# Designing a minibinder for a Treponema prolyl-tRNA synthetase associated domain-containing protein

Target: MAYFDYLRRSIISDNTGYVMAEENILKVLKDLHISYEIQEHIPLFSEKDAQNVEITLQGIDVKNLFVKDKKGHYGLVSMDLHKRADLKKIADALGFGRLSFCTPEELMTYLHITPGSVTPLALMFDKNCRVQVLFDKNFAGNHVIIHPLRNTASVCIAFDDLVRFLEHYNHSYSLADVYKDEELC

Starting binder: MSEKKTYRVTAKVHTDKGVIEIDGLIVTMFVDADTDEILLADIVFEYDDGDVWLAIGGFGMEAVLYDLDTDEEIGDVISVEIEKEEVK

The predicted pose of the binder on its target:
Amino acid sequence: MAYFDYLRRSIISDNTGYVMAEENILKVLKDLHISYEIQEHIPLFSEKDAQNVEITLQGIDVKNLFVKDKKGHYGLVSMDLHKRADLKKIADALGFGRLSFCTPEELMTYLHITPGSVTPLALMFDKNCRVQVLFDKNFAGNHVIIHPLRNTASVCIAFDDLVRFLEHYNHSYSLADVYKDEELC
Amino acid sequence: MSEKKTYRVTAKVHTDKGVIEIDGLIVTMFVDADTDEILLADIVFEYDDGDVWLAIGGFGMEAVLYDLDTDEEIGDVISVEIEKEEVK
Repeated sequence: MAYFDYLRRSIISDNTGYVMAEENILKVLKDLHISYEIQEHIPLFSEKDAQNVEITLQGIDVKNLFVKDKKGHYGLVSMDLHKRADLKKIADALGFGRLSFCTPEELMTYLHITPGSVTPLALMFDKNCRVQVLFDKNFAGNHVIIHPLRNTASVCIAFDDLVRFLEHYNHSYSLADVYKDEELC
Repeated sequence: MSEKKTYRVTAKVHTDKGVIEIDGLIVTMFVDADTDEILLADIVFEYDDGDVWLAIGGFGMEAVLYDLDTDEEIGDVISVEIEKEEVK
């Protein structure tokens, strides 16, 4: 907590508007009439860390993949934390070529967040809509558990409200099956 | 919290079509500075008379293996066993 408190205080003192990102995100949710539940916890850096933290929020645990293709297309894909991604299905749903994973520098450039804190809420920073958005189709009608721009907390919101958040920031999205088939090879 | 480090890598890539081994390859990758866990790695090596690319990402949780000549996946990657030793 002390290290992240230090970074947050440094960002807050910056007069660029980036300073208020964490506190602003909860205010943005309230201003959009988005109900949320929030839980504070130790930093989550991996799925293994998540297994050591009791999350009591009731929703789908989400992981986010920041991906690109050779033509410079960028995508943020949100899916169930506990399932295996199928990159071919994801590429087809996005209309991209062969996917690779974006670097930490690309994540900071386009979404202004670090690894471990990736969240669709960071799309508020992609003002030019350079990042295409894809969600697991099973999110529809459910609540999702995502980070509020830091990995020391989780928020639970209705997926329909996450969509309203994205629409407020001029992002469209697609829904698809994004998972490996469970068939034996 | 990410850091770029160079390692000697020994790995087994378990696919639905068999196991592919990487033996002692020098790779620069992104790791978590505190835990040394892999955040992002792009490992290019020769296999079956061609170049292949093992891409590890999604905060270390996802992996895919590509044939660099065809841009197609080589089987379905089930898991990756990696041993790495830092090289200065």

All structures here are computer models, and their effects on binding are predicted rather than measured.

## The edges of the interface and the central strand

In terms of binding, is the F30Y+I78V mutant an improvement or a regression over the starting binder?

Prediction: An improvement. The tyrosine at binder position 30 keeps the phenylalanine's packing against target T103, P104 and E105, and its hydroxyl adds a hydrogen bond to E105. Binder position 78 only grazes target R84 either way. The new bond is the likelier cause, though neither mutation is tested alone. This mutant becomes the working design.

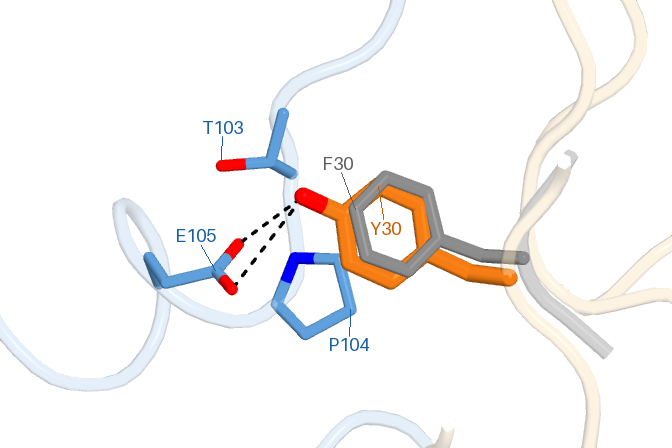
F30Y beside target T103, P104 and E105, with the old side chain in gray, the new one in orange and target residues in blue. Only one of the repeated predictions is pictured each time, with dashes for its possible hydrogen bonds; the text counts only contacts that most of the models share.

Would you expect E62N+V77I to destabilise the complex?

Prediction: Yes, severely. Binder N62 still rests against target L65 and F101, but the neutral amide cannot keep the glutamate's salt bridge to K63. Binder I77 retains the backbone hydrogen bond to target R84, while neighbouring D76 loses its salt bridge to that arginine. The missing charge pairs probably explain the drop, and the working design stands.

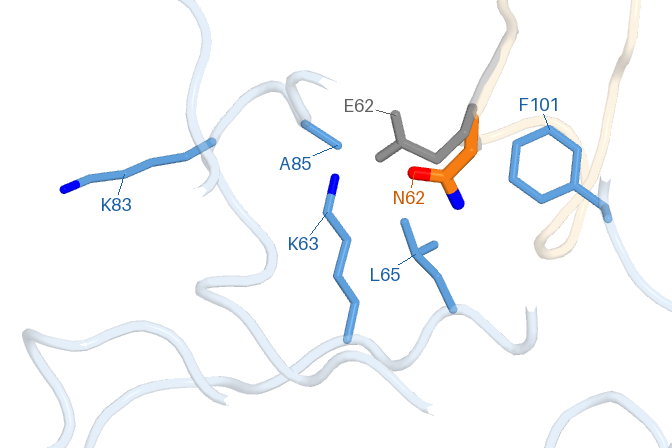
E62N with target K63, L65, K83, A85 and F101.

Will the target be bound less tightly after S2A+E73A?

Prediction: Yes, less tightly. Binder A2 touches target P104 just as serine does. Removing binder E73 relieves a like-charge encounter with target D86 but sacrifices a salt bridge to K180, suggesting that the attraction outweighs the repulsion. Both mutations are dropped.

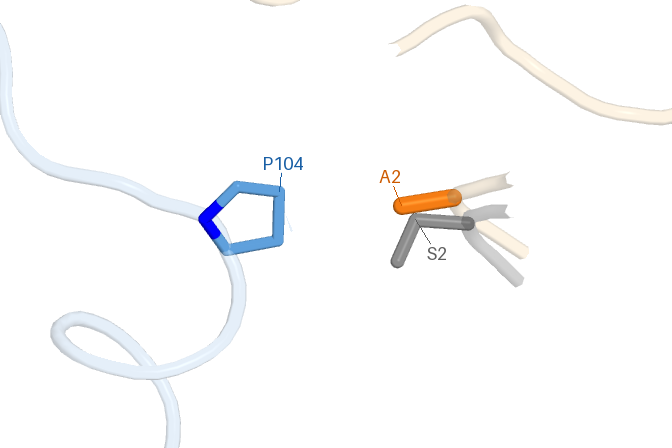
S2A next to target P104.

Does G57A+Y66V improve on the working design?

Prediction: No, it is a regression. Binder A57 settles against target F101, which glycine hardly reaches. However, binder Y66 lies along target R98 and hydrogen-bonds to the L99 backbone, and the short valine makes no lasting contact. An extra methyl group seems poor compensation for that ring and hydroxyl.

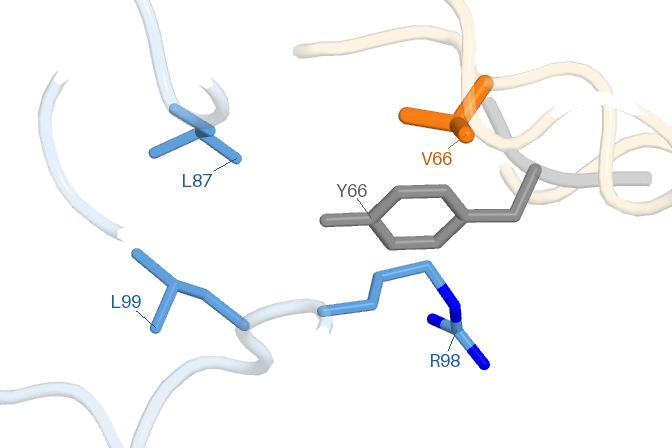
Y66V with target L87, R98 and L99.

## The nonpolar contacts and their neighbours

Is F59M+V64M likely to make the complex less stable?

Prediction: Yes, it is likely destabilised. Binder M59 keeps the phenylalanine's contacts with target P115 and G116 and also reaches F45, while binder M64 meets target L87 as valine does. The packing offers no clear explanation. Methionine's flexibility may carry a cost, and the salt bridge from binder D76 to target R84 disappears.

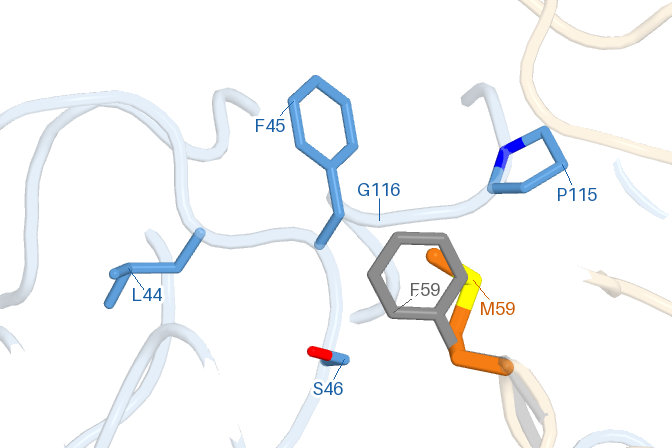
F59M with target L44, F45, S46, P115 and G116.

Will L40N+G57Y loosen the hold on the target?

Prediction: Yes, the hold is looser. Binder N40 trades packing on target F101 and T103 for a hydrogen bond to the C102 backbone. Binder Y57 fills the space beside target L65 and F101 and bonds to the backbone of N64 and F66. Elsewhere, binder L39 gains target P104, but binder M61 leaves target L81. The new bonds may not repay the lost nonpolar contact and the cost of burying polar groups.

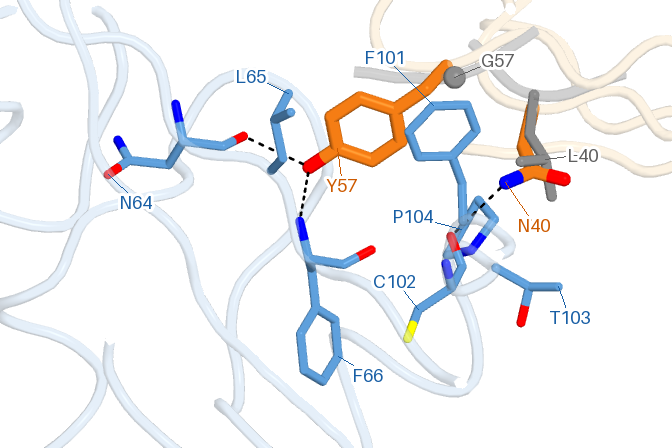
G57Y and L40N with target N64, L65, F66, F101, C102, T103 and P104.

For binding, is S2F+E73W a step forward or back?

Prediction: A step back. Binder F2 extends beyond target P104 to E105 and P115, but binder W73 merely brushes target K180, forfeiting the salt bridge. The binder's D71 and D76 also lose their bridges to target K70 and R84, and its M61 slips off target K63. As with E73A, losing the acid is a plausible cause.

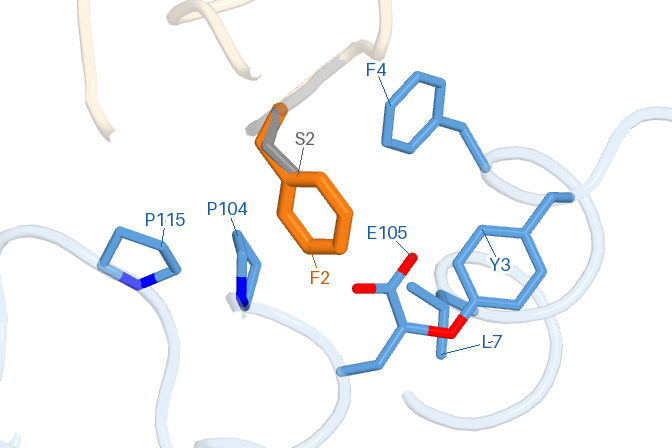
S2F with target Y3, F4, L7, P104, E105 and P115.

Would you expect L40K+F59Y to destabilise the complex?

Prediction: No, stability likely stays about the same. Binder K40 keeps leucine's contacts with target F101 and T103, adds C102 and hydrogen-bonds to the F101 backbone. Unlike asparagine, lysine has a long hydrocarbon stem that may stand in for leucine. Binder Y59 remains on target P115 and G116 and picks up F45. With no clear gain, the working design is unchanged.

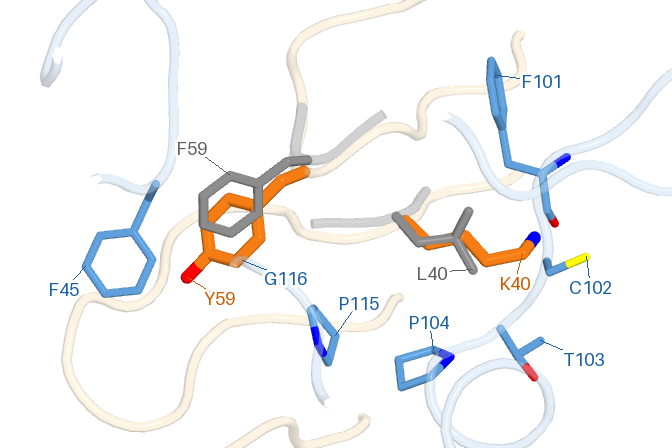
F59Y and L40K with target F45, F101, C102, T103, P104, P115 and G116.

## The patch around target P104

Will the target be bound less tightly after Y30Q+V64E?

Prediction: Yes, far less tightly. Binder Q30 still hydrogen-bonds to target E105, but its packing shrinks to P104, so that bond alone appears insufficient. Binder E64 puts a charge against the nonpolar target L87. Although binder F59 gains target P104, binder L40 and A55 lose target F101, and binder W53 loses target S100. Either mutation could be behind this wider loosening.

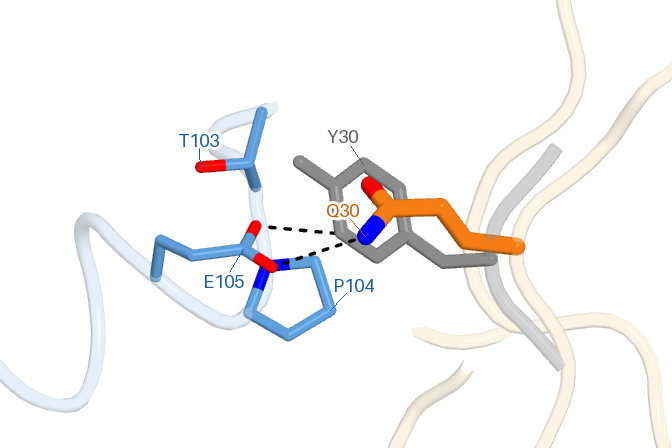
Y30Q with target T103, P104 and E105.

Is Y30K+M61V an improvement or a regression?

Prediction: A large regression. No reliable bound arrangement emerges, so the new contacts are unknown. The mutant gives up the binder's ring against target T103, P104 and E105, along with the long methionine that reaches target K63 and L81. Either loss could matter.

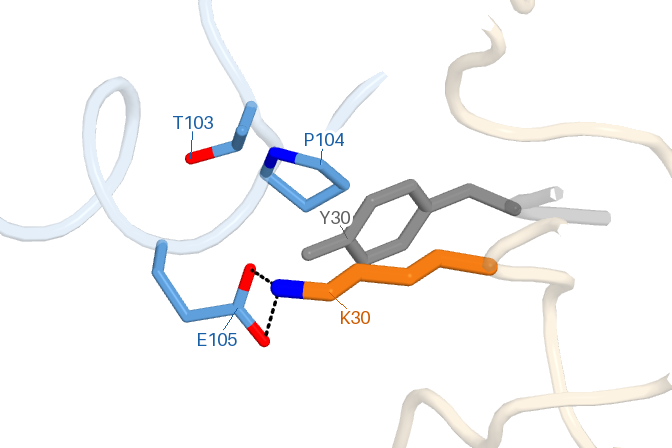
Y30K with target T103, P104 and E105.

Should Y30E+L40Y leave the complex less stable?

Prediction: Yes, much less stable. Binder E30 retains only target P104, losing the hydrogen bond and placing an acid near target E105, itself acidic. Binder Y40 covers target F101, C102 and T103, but the bridge between binder D76 and target R84 breaks. Every mutant lacking a ring at position 30 fares badly, which suggests the ring matters, although each carries a second mutation.

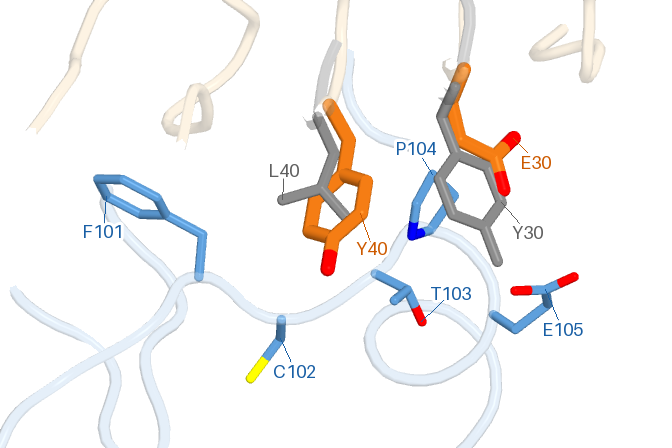
L40Y and Y30E with target F101, C102, T103, P104 and E105.

## Around target R98 and along the binder's sheet

Will Y66L+D71G weaken the grip on the target?

Prediction: Yes, greatly. Binder L66, like valine before it, keeps neither the packing on target R98 nor the bond to the L99 backbone. Binder G71 abandons the salt bridges to target K70 and R98. Binder W53 also leaves that arginine and binder D76 parts from target R84, while binder F59 gains target P104. Stripping R98 of its aromatic and acidic partners is probably the main cost.

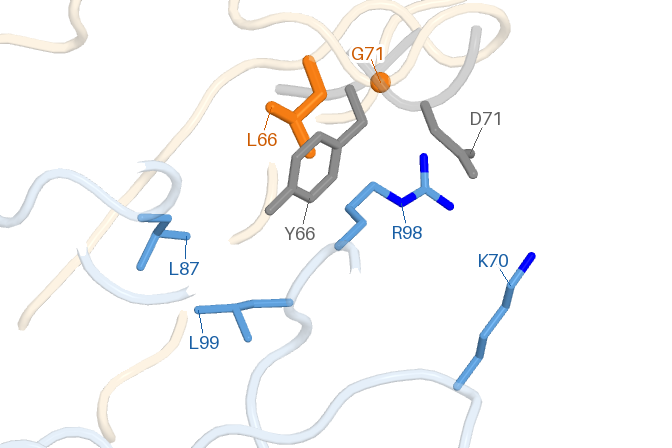
D71G and Y66L with target K70, L87, R98 and L99.

In terms of binding, is L39I+W53F an improvement or a regression?

Prediction: An improvement. Binder I39 keeps the contact with target P115, the smaller ring of binder F53 still lies against target R98 and S100, and binder L40 now touches target C102. The contacts change too little to explain the gain, though isoleucine's preference for strands or a neater ring fit might help. This mutant becomes the working design.

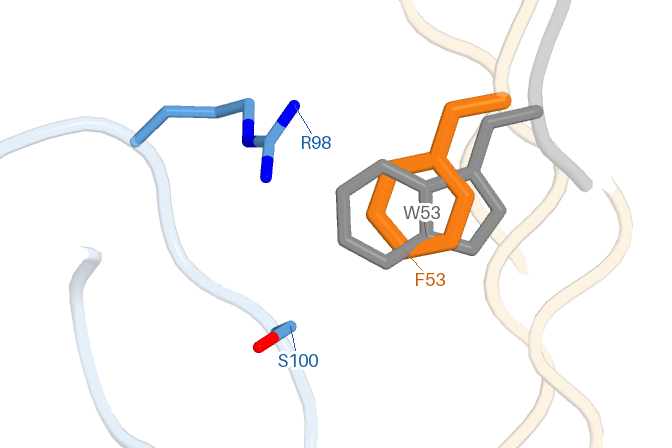
W53F with target R98 and S100.

Would you expect V44E+I56V to destabilise the complex?

Prediction: Yes, it is likely destabilised. Binder position 44 has no lasting target contact with either residue, and position 56 only skims target F101. Yet binder M61 loses target K63 and L81. The effect is presumably indirect, perhaps through altered packing within the binder, and both mutations are discarded.

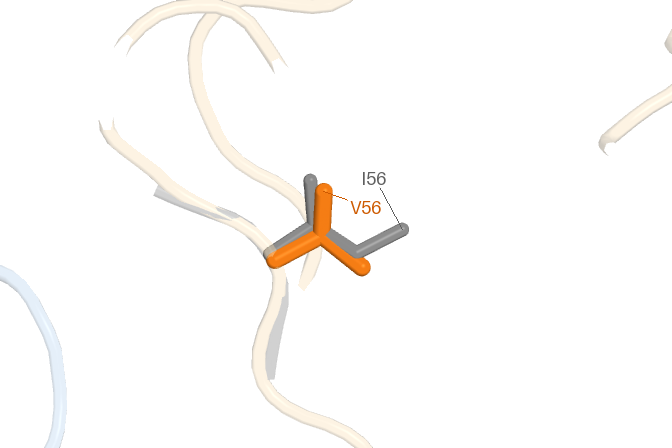
I56V, with no target residue near enough to be drawn.

Will the target be bound less tightly after S2I+D42G?

Prediction: Yes, far less tightly. Binder position 2 moves from target P104 to P115, while position 42 has no stable target contact before or after. Binder L40 exchanges target C102 for T103, and binder F53 loses target R98 and S100. A glycine within a strand may loosen the sheet, though S2I could also contribute.

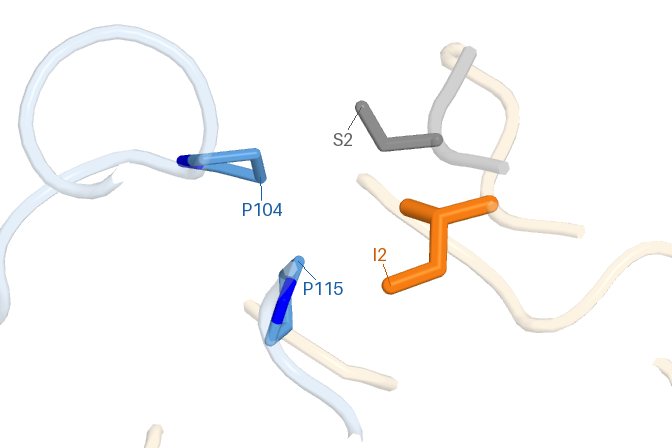
S2I with target P104 and P115.

## What this target wants from a binder

The best design overall carries F30Y+I78V+L39I+W53F. It is predicted to bind better than the starting binder, with a confidently modelled interface.

Final binder: MSEKKTYRVTAKVHTDKGVIEIDGLIVTMYVDADTDEIILADIVFEYDDGDVFLAIGGFGMEAVLYDLDTDEEIGDVVSVEIEKEEVK

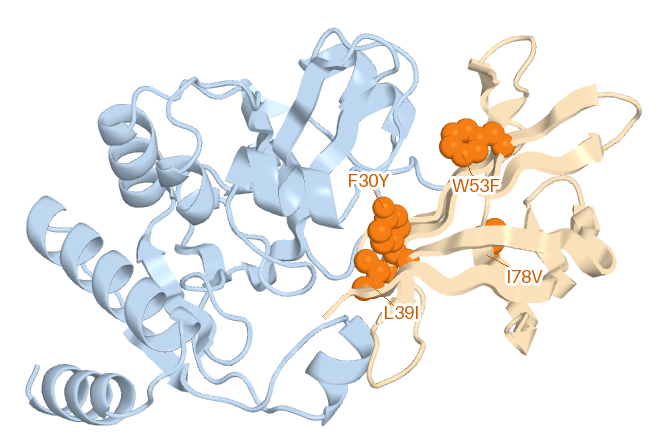
The final complex, with the target in pale blue, the binder in pale orange and side chains that differ from the start as orange spheres.

Because the mutations come in pairs, single-position preferences are inferences. The predictions favor aromatic residues at several binder sites: tyrosine at 30 against target T103 to E105, tyrosine at 66 against R98 and the L99 backbone, and phenylalanine at 53 against R98 and S100. Binder position 59 seems to accept phenylalanine or tyrosine over target P115 and G116.

They also favor nonpolar packing, with binder I39 on target P115, L40 and A55 on F101, M61 on K63 and L81, and V64 on L87. Lysine appears tolerable at binder position 40. The target's basic residues call for acids: binder E62 for target K63, D71 for K70 and R98, E73 for K180, and D76 for R84 and K180.

The models argue against neutralising those acids, removing the rings at binder positions 30 and 66, or putting a charge against target L87. Enlarging binder G57 brings no predicted benefit in the pairs tried, and strand positions with little target contact, such as 42, 44 and 56, should not be assumed free to change.